# Mutational analysis of a minibinder designed against an LprI family protein

The target was a protein of the LprI lysozyme inhibitor family from Gammaproteobacteria, possibly a single domain of it.

Target sequence: MTKAYSQIEMNQCAGLSLKAAEQELERVSKKIEEVYAHDENFLKMLEKSQSVWKESVKAEMDLMFPAPDKQKSYGSVYPLCASGFKLRLTLQRIEYLKAWLKGHSGGNACSGSIMHEYCINNEC

Starting 63-residue binder: SIREEVRELLEFLEYQVKTGSENEPTFPSHLKALAILVKRAEDDDDDSEIVKEAKELLKKRLN

Folding the sequences together gives this model.
Amino acid sequence: MTKAYSQIEMNQCAGLSLKAAEQELERVSKKIEEVYAHDENFLKMLEKSQSVWKESVKAEMDLMFPAPDKQKSYGSVYPLCASGFKLRLTLQRIEYLKAWLKGHSGGNACSGSIMHEYCINNEC
Amino acid sequence: SIREEVRELLEFLEYQVKTGSENEPTFPSHLKALAILVKRAEDDDDDSEIVKEAKELLKKRLN
Repeated sequence: MTKAYSQIEMNQCAGLSLKAAEQELERVSKKIEEVYAHDENFLKMLEKSQSVWKESVKAEMDLMFPAPDKQKSYGSVYPLCASGFKLRLTLQRIEYLKAWLKGHSGGNACSGSIMHEYCINNEC
Repeated sequence: SIREEVRELLEFLEYQVKTGSENEPTFPSHLKALAILVKRAEDDDDDSEIVKEAKELLKKRLN
């Protein structure tokens, strides 16, 4: 029934997970742009934040896998491990950004730019 | 297709469980990726058996 997976096949399946997360991050980001379309300054800061985050991912990948010859240092499993680490960073970013789509319930003085939860789906 | 992506990831995760790899640090992340795909399938009103099987795995392992 279930086939045995080669290293190449395992790497490919791990890539599917990363692709799904990258698409979800794009979906979440676009939804935030739609909900916050009235706040031009926030949208400029969101764009900047996403750009810096993408650069931070590159830096974190280099910190985790610093060797110049990945195959020699980490072996044929490297693509699996690298995609898994990037997946974790991407999922963390998704959950962080989702705070802006969840909104706040009020009474939280530290909500910043996050809109009240009612205003996420309703005109305010 | 979203259904085929769900199938591929579900089968991969089931292989990892069968081979004892569910304790690997990346396994929870792959479960979260499956949850993303299942949500997309649900938003498309996909009630196929493969999507139902994926939901059962998520219920058992993620929740």

The site comprised a target loop (K3 to Y5) and two helical stretches (M10 to E24 and L80 to L91), faced by binder helices 1 and 2. All structures and binding effects were computed, not measured. Each step modified the parent sequence, meaning the best design so far, and mutations were discarded unless stated otherwise.

## Step 1: E11A

Binder E11, in helix 1, grazed target Y5. Relative to the parent sequence, E11A made the predicted interaction neither stronger nor weaker. Alanine kept the marginal contact, suggesting that the carboxylate contributed little.

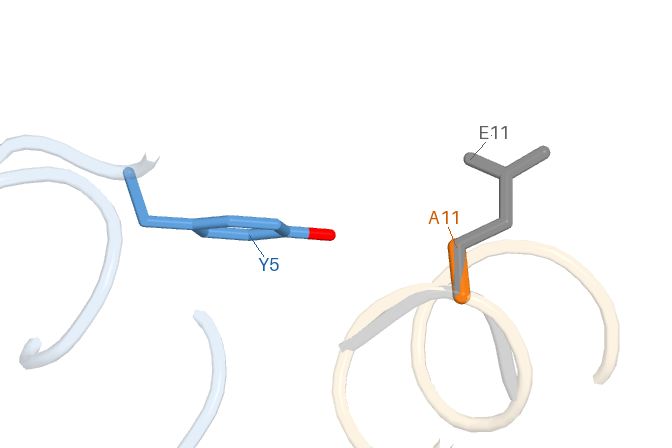
E11A near target Y5, with the old side chain gray, the new one orange and target residues blue. The close-ups each come from a single predicted structure, whose polar contacts are dashed; only those that persist from model to model count as bonds in the text.

## Step 2: Y15F

Binder Y15, in helix 1, lay against target K3, A4 and Y5. The change was neutral for modelled binding. Phenylalanine lost K3 but retained A4 and Y5, so the hydroxyl appeared dispensable.

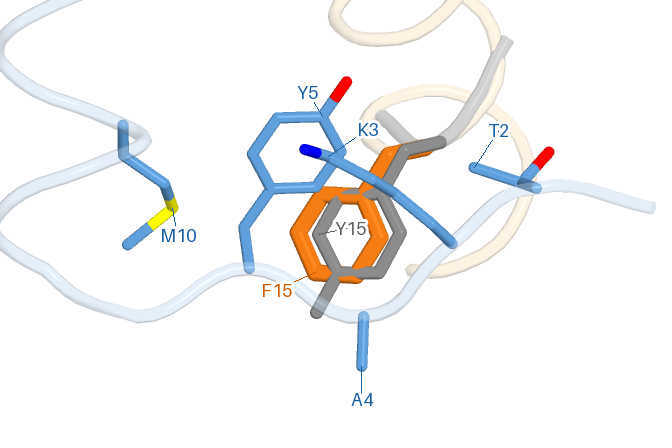
Y15F beside target residues T2 to Y5 and M10.

## Step 3: E11K + I36V

Binder E11 bordered target Y5, while I36, in helix 2, rested on target E24. With both mutations, the binder was predicted to bind more loosely. These contacts persisted, and binder E8 replaced E5 against target L16. Neither the charge reversal nor the smaller side chain could be singled out.

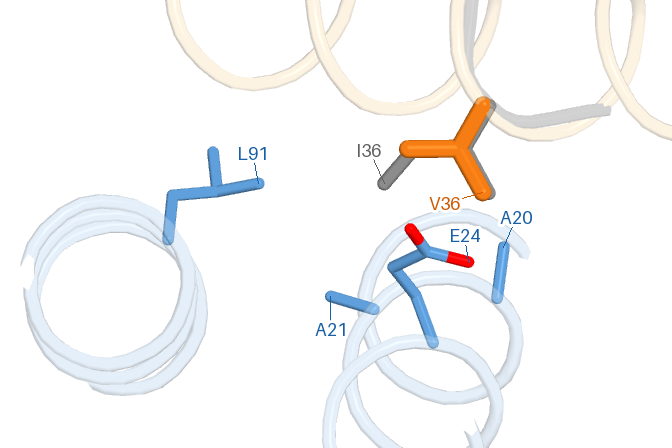
I36V with target A20, A21, E24 and L91.

## Step 4: E8K

Binder E8, in helix 1, brushed target Y5 and L16. E8K left the computed interaction essentially unchanged. Lysine also skimmed target C13, but the position was probably too peripheral for charge to matter.

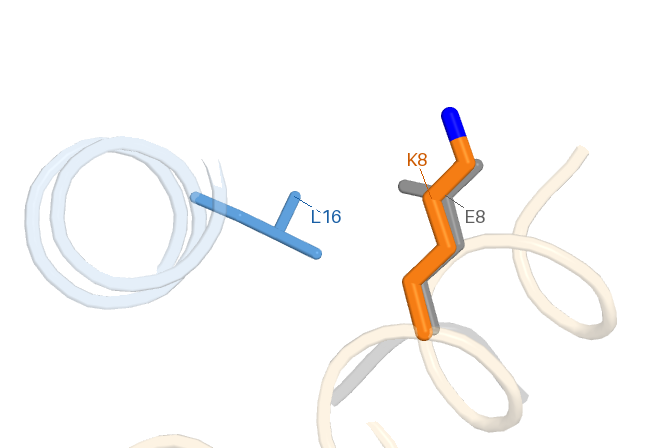
E8K near target L16.

## Step 5: F12V

Binder F12, in helix 1, contacted target Y5, M10 and C13 and formed a backbone hydrogen bond with Y5. The mutation hurt predicted binding. Valine retained only C13. Binder L9 gained contact with C13, while T26 left target G84. Valine was probably too small to cover this hydrophobic patch.

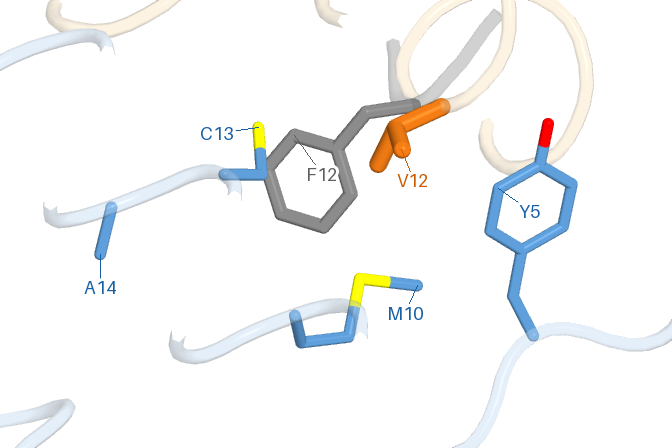
F12V with target Y5, M10, C13 and A14.

## Step 6: S21Q + T26D

Binder S21, in a loop, had no persistent target contact, and T26, in helix 2, sat against target G84. The variant was predicted to bind more tightly and became the parent sequence. D26 kept G84 and formed a salt bridge with target R88, while Q21 grazed target M10 and binder H30 left target L87. The charge pair was a plausible cause, although neither mutation was tested alone.

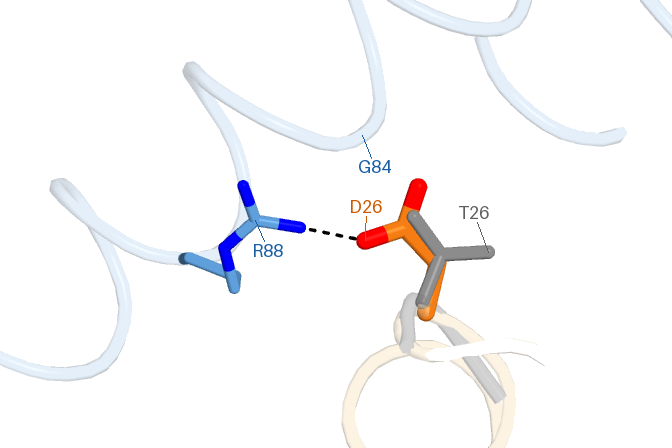
T26D with target G84 and R88.

## Step 7: E5D + R40L

Binder E5, in helix 1, touched target L16 and formed a salt bridge with K19. Binder R40, in helix 2, hydrogen-bonded to target Q23 and the A20 backbone. Relative to the parent sequence, the pair weakened the modelled interaction. The shorter D5 kept only L16, and L40 made no lasting contact. Either loss of polar bonding could have been responsible.

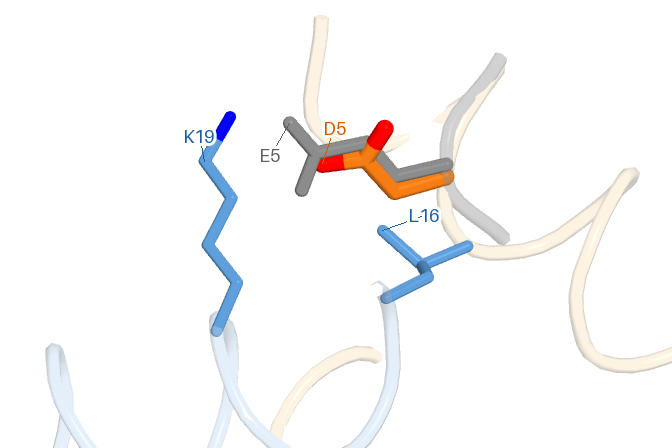
E5D with target L16 and K19.

## Step 8: F12Q

Binder F12 covered target Y5, M10 and C13. The change greatly hurt predicted binding. Glutamine lost M10 and the backbone hydrogen bond, and binder E5 lost its salt bridge to target K19. A flexible polar side chain seemed poorly suited to this patch.

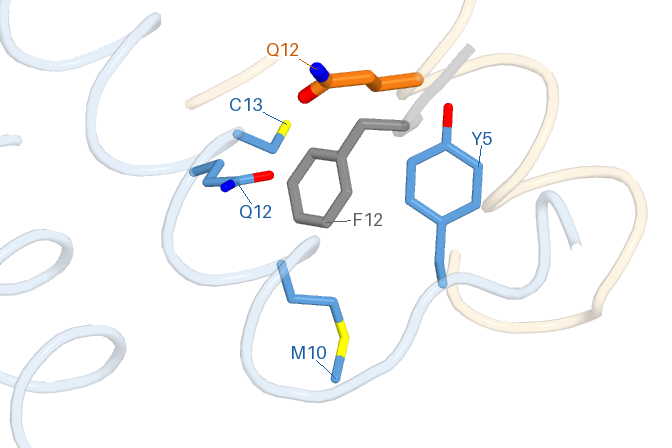
F12Q with target Y5, M10, Q12 and C13.

## Step 9: L9K

Binder L9, in helix 1, lightly touched target C13, L16 and S17. With L9K, the binder was expected to bind more loosely. Lysine hydrogen-bonded to S17 and the C13 backbone, and binder Y15 reached target M10, but binder E5 lost target L16 and K19. The new bonds may not have repaid those losses and the cost of partly burying a charge.

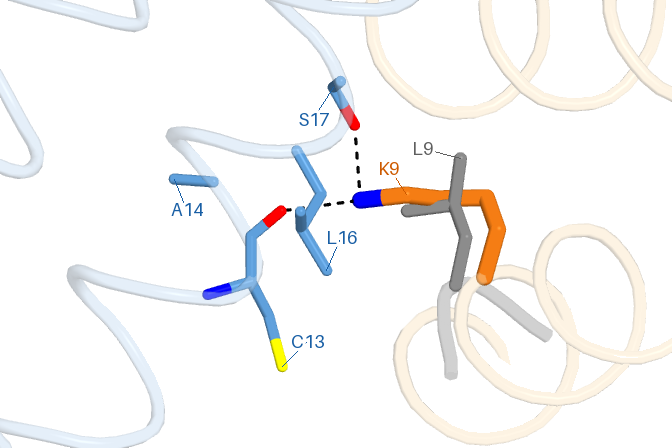
L9K with target C13, A14, L16 and S17.

## Step 10: E5P + R40I

Binder E5 engaged target L16 and K19, and R40 bonded to target A20 and Q23. The pair made the predicted interaction far weaker. No reliable binding arrangement emerged, so new contacts could not be assigned. Proline may have disturbed helix 1, and isoleucine lacked arginine's hydrogen-bonding group.

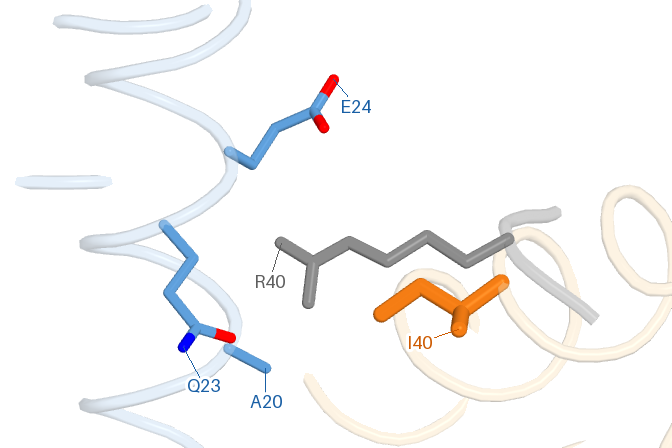
R40I laid onto the parent's pose, with target A20, Q23 and E24.

## Step 11: Y15F

In the current parent sequence, binder Y15 contacted target T2, A4 and Y5. The change was again neutral for computed binding. Phenylalanine kept only Y5, and binder H30 regained target L87. The outer loop contacts appeared to matter little.

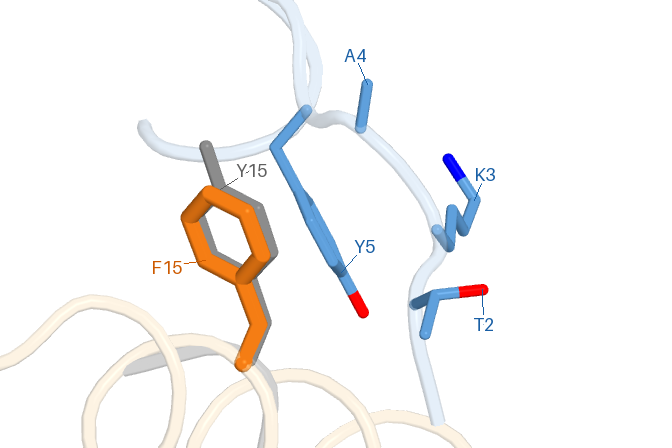
Y15F beside target T2, K3, A4 and Y5.

## Step 12: S29D

Binder S29, in helix 2, rested on target L87. The S29D variant was predicted to bind much as before. Aspartate added target L91 and a salt bridge with R88, and binder P25 made a backbone hydrogen bond with R88, but D26 left target G84. Because D26 already paired with R88, another acid may have been redundant.

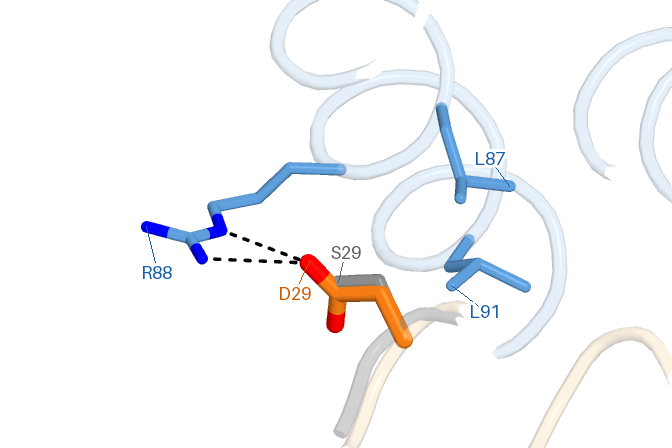
S29D with target L87, R88 and L91.

## Step 13: F12W

Binder F12 occupied the patch formed by target Y5, M10 and C13. F12W strengthened the predicted interaction and was carried into the parent sequence. Tryptophan preserved these contacts and the backbone hydrogen bond while reaching target A14 and L80, and binder H30 regained target L87. The larger ring probably buried more hydrophobic surface, spanning both helical stretches.

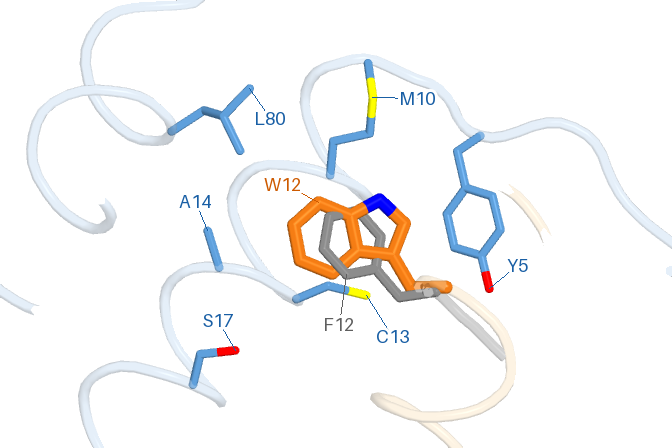
F12W with target Y5, M10, C13, A14, S17 and L80.

## Step 14: W12F + Y15K

Binder W12 extended from target Y5 to L80, and Y15 adjoined target A4 and Y5. The double change severely hurt modelled binding. F12 held only M10 and C13, without the backbone hydrogen bond, K15 held only Y5, and binder I36 lost target A21. Shrinking one ring and removing the other may have loosened the hold on the target loop.

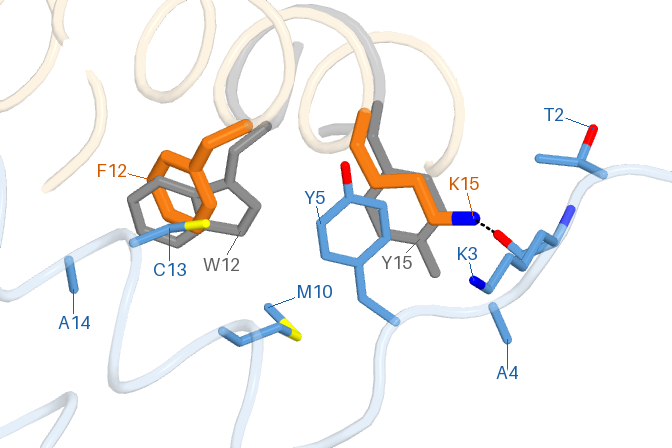
W12F + Y15K with target T2 to Y5, M10, C13 and A14.

## Step 15: A33L + R40K

In helix 2, binder A33 sat against target S17 and R40 hydrogen-bonded to target Q23. The variant was predicted to bind much more loosely. L33 added target A20 and A21, K40 traded Q23 for a salt bridge with target E24, and binder Y15 reached target M10. However, binder H30 lost target A14 and its hydrogen bond to S17, and E5 left target L16. Leucine may have wedged the helices apart, although its effect was not isolated.

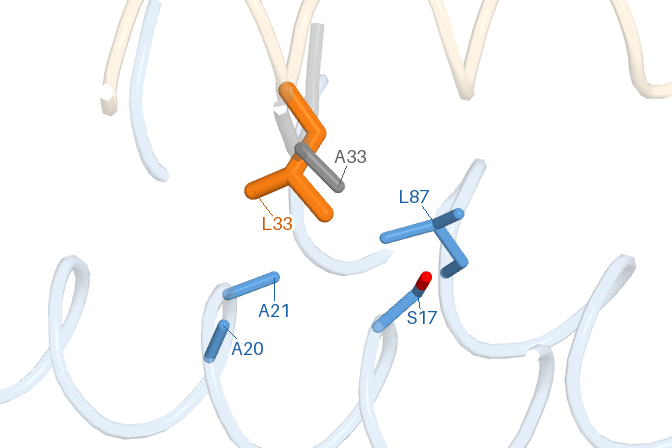
A33L with target S17, A20, A21 and L87.

## Step 16: W12Y + E14V

Binder W12 filled the hydrophobic patch, whereas E14, also in helix 1, had no regular target contact. The pair made the computed interaction much weaker. The variant could not be placed reliably, leaving no contacts to explain the result. A buried tyrosine hydroxyl or valine's low helix propensity might have contributed.

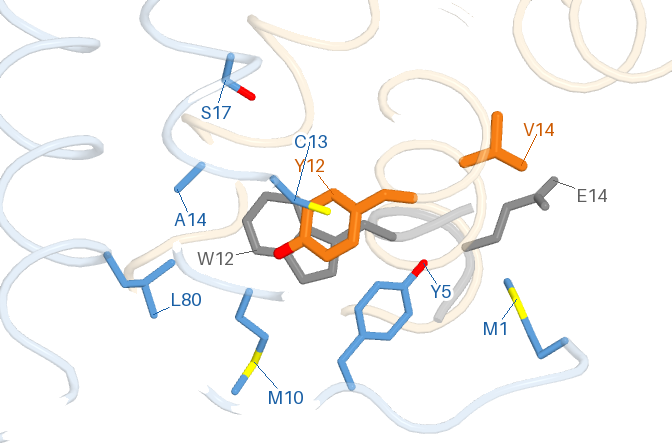
W12Y + E14V laid onto the parent's pose, with target residues including Y5, M10, C13 and L80.

## Step 17: W12F + D43E

Binder W12 contacted target Y5, M10, C13, A14 and L80, while D43, in helix 2, made no steady contact. The change hurt predicted binding. Phenylalanine lost A14 and L80, and E43 remained unengaged. Given step 13, the smaller ring was the likely cause.

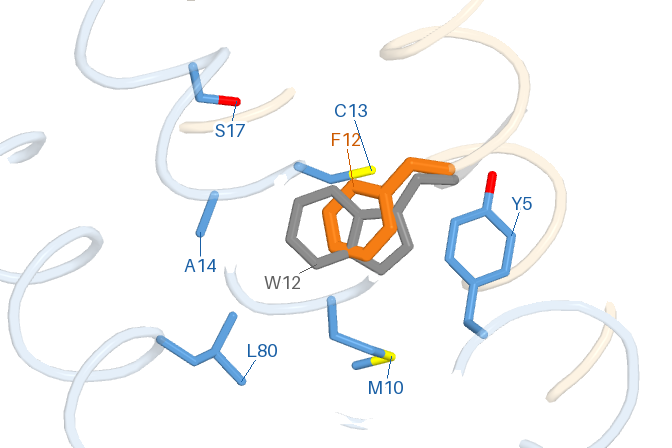
W12F with target Y5, M10, C13, A14, S17 and L80.

## Step 18: Y15H

Binder Y15 lay against target A4 and Y5. With Y15H, the binder was expected to bind about as before. Histidine lost A4 but kept Y5 and hydrogen-bonded to the target K3 backbone, suggesting that different rings could serve here.

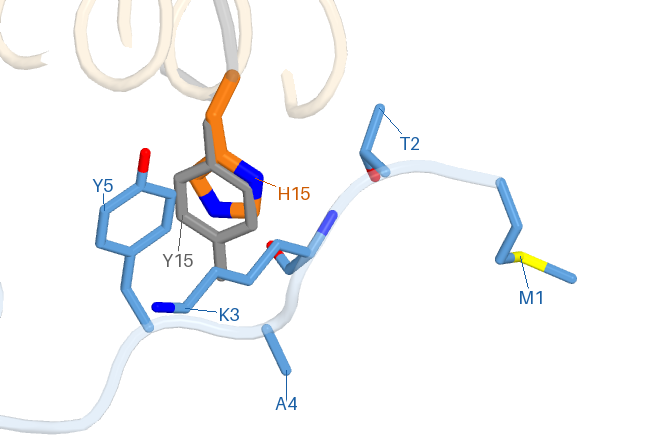
Y15H beside target residues M1 to Y5.

## Step 19: E8Q

Binder E8 now rested on target L16. E8Q made the predicted interaction neither stronger nor weaker. Glutamine kept L16 and added target C13. As in step 4, the negative charge seemed unnecessary.

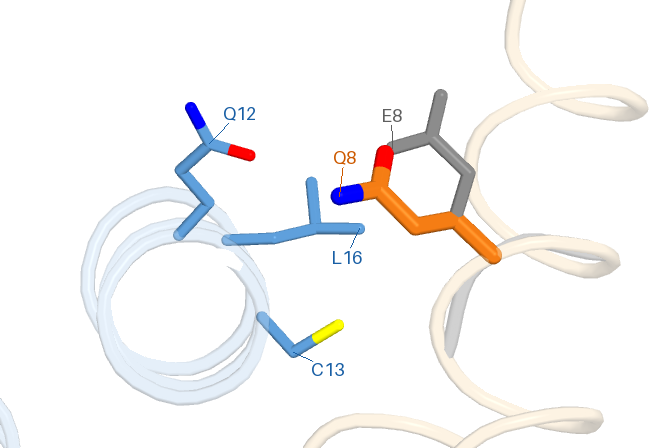
E8Q with target Q12, C13 and L16.

## The final design

The best design came from step 13 and carried F12W + S21Q + T26D. It had a confidently modelled interface and was predicted to bind far better than the starting binder.

Final sequence: SIREEVRELLEWLEYQVKTGQENEPDFPSHLKALAILVKRAEDDDDDSEIVKEAKELLKKRLN

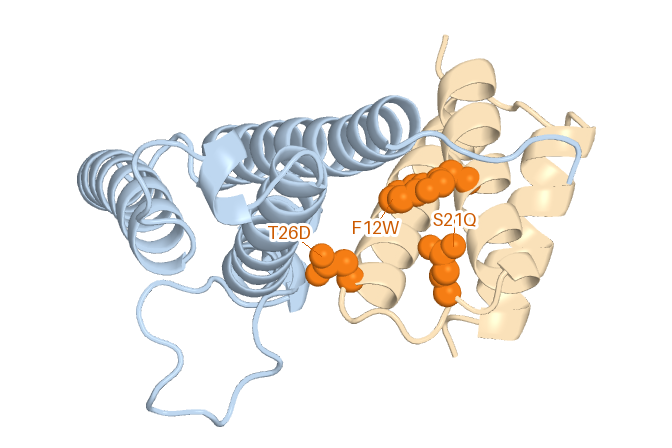
The final complex, with the target pale blue, the binder pale orange and side chains differing from the start as orange spheres.

## What the predictions favored

The clearest preference was for a large hydrophobic ring at binder position 12, ideally tryptophan, against target Y5, M10, C13, A14 and L80. An acid at position 26 facing target R88 also appeared favorable, although it was introduced together with Q21. Position 15 accepted tyrosine, phenylalanine or histidine, and positions 8, 11 and 29 tolerated single substitutions.

Joint mutations gave weaker support for keeping a long acid at 5 near target L16 and K19, a small residue at 33 against S17, isoleucine at 36 against A21 and E24, and arginine at 40 bonding to Q23. Binder H30, K32 and L37 also lined the interface but were never varied.

The predictions argued against small or polar residues at 12 and lysine at 9 and, less directly, against proline at 5 and bulk at 33. Added hydrogen bonds or salt bridges brought no predicted gain in several variants that gave up existing contacts.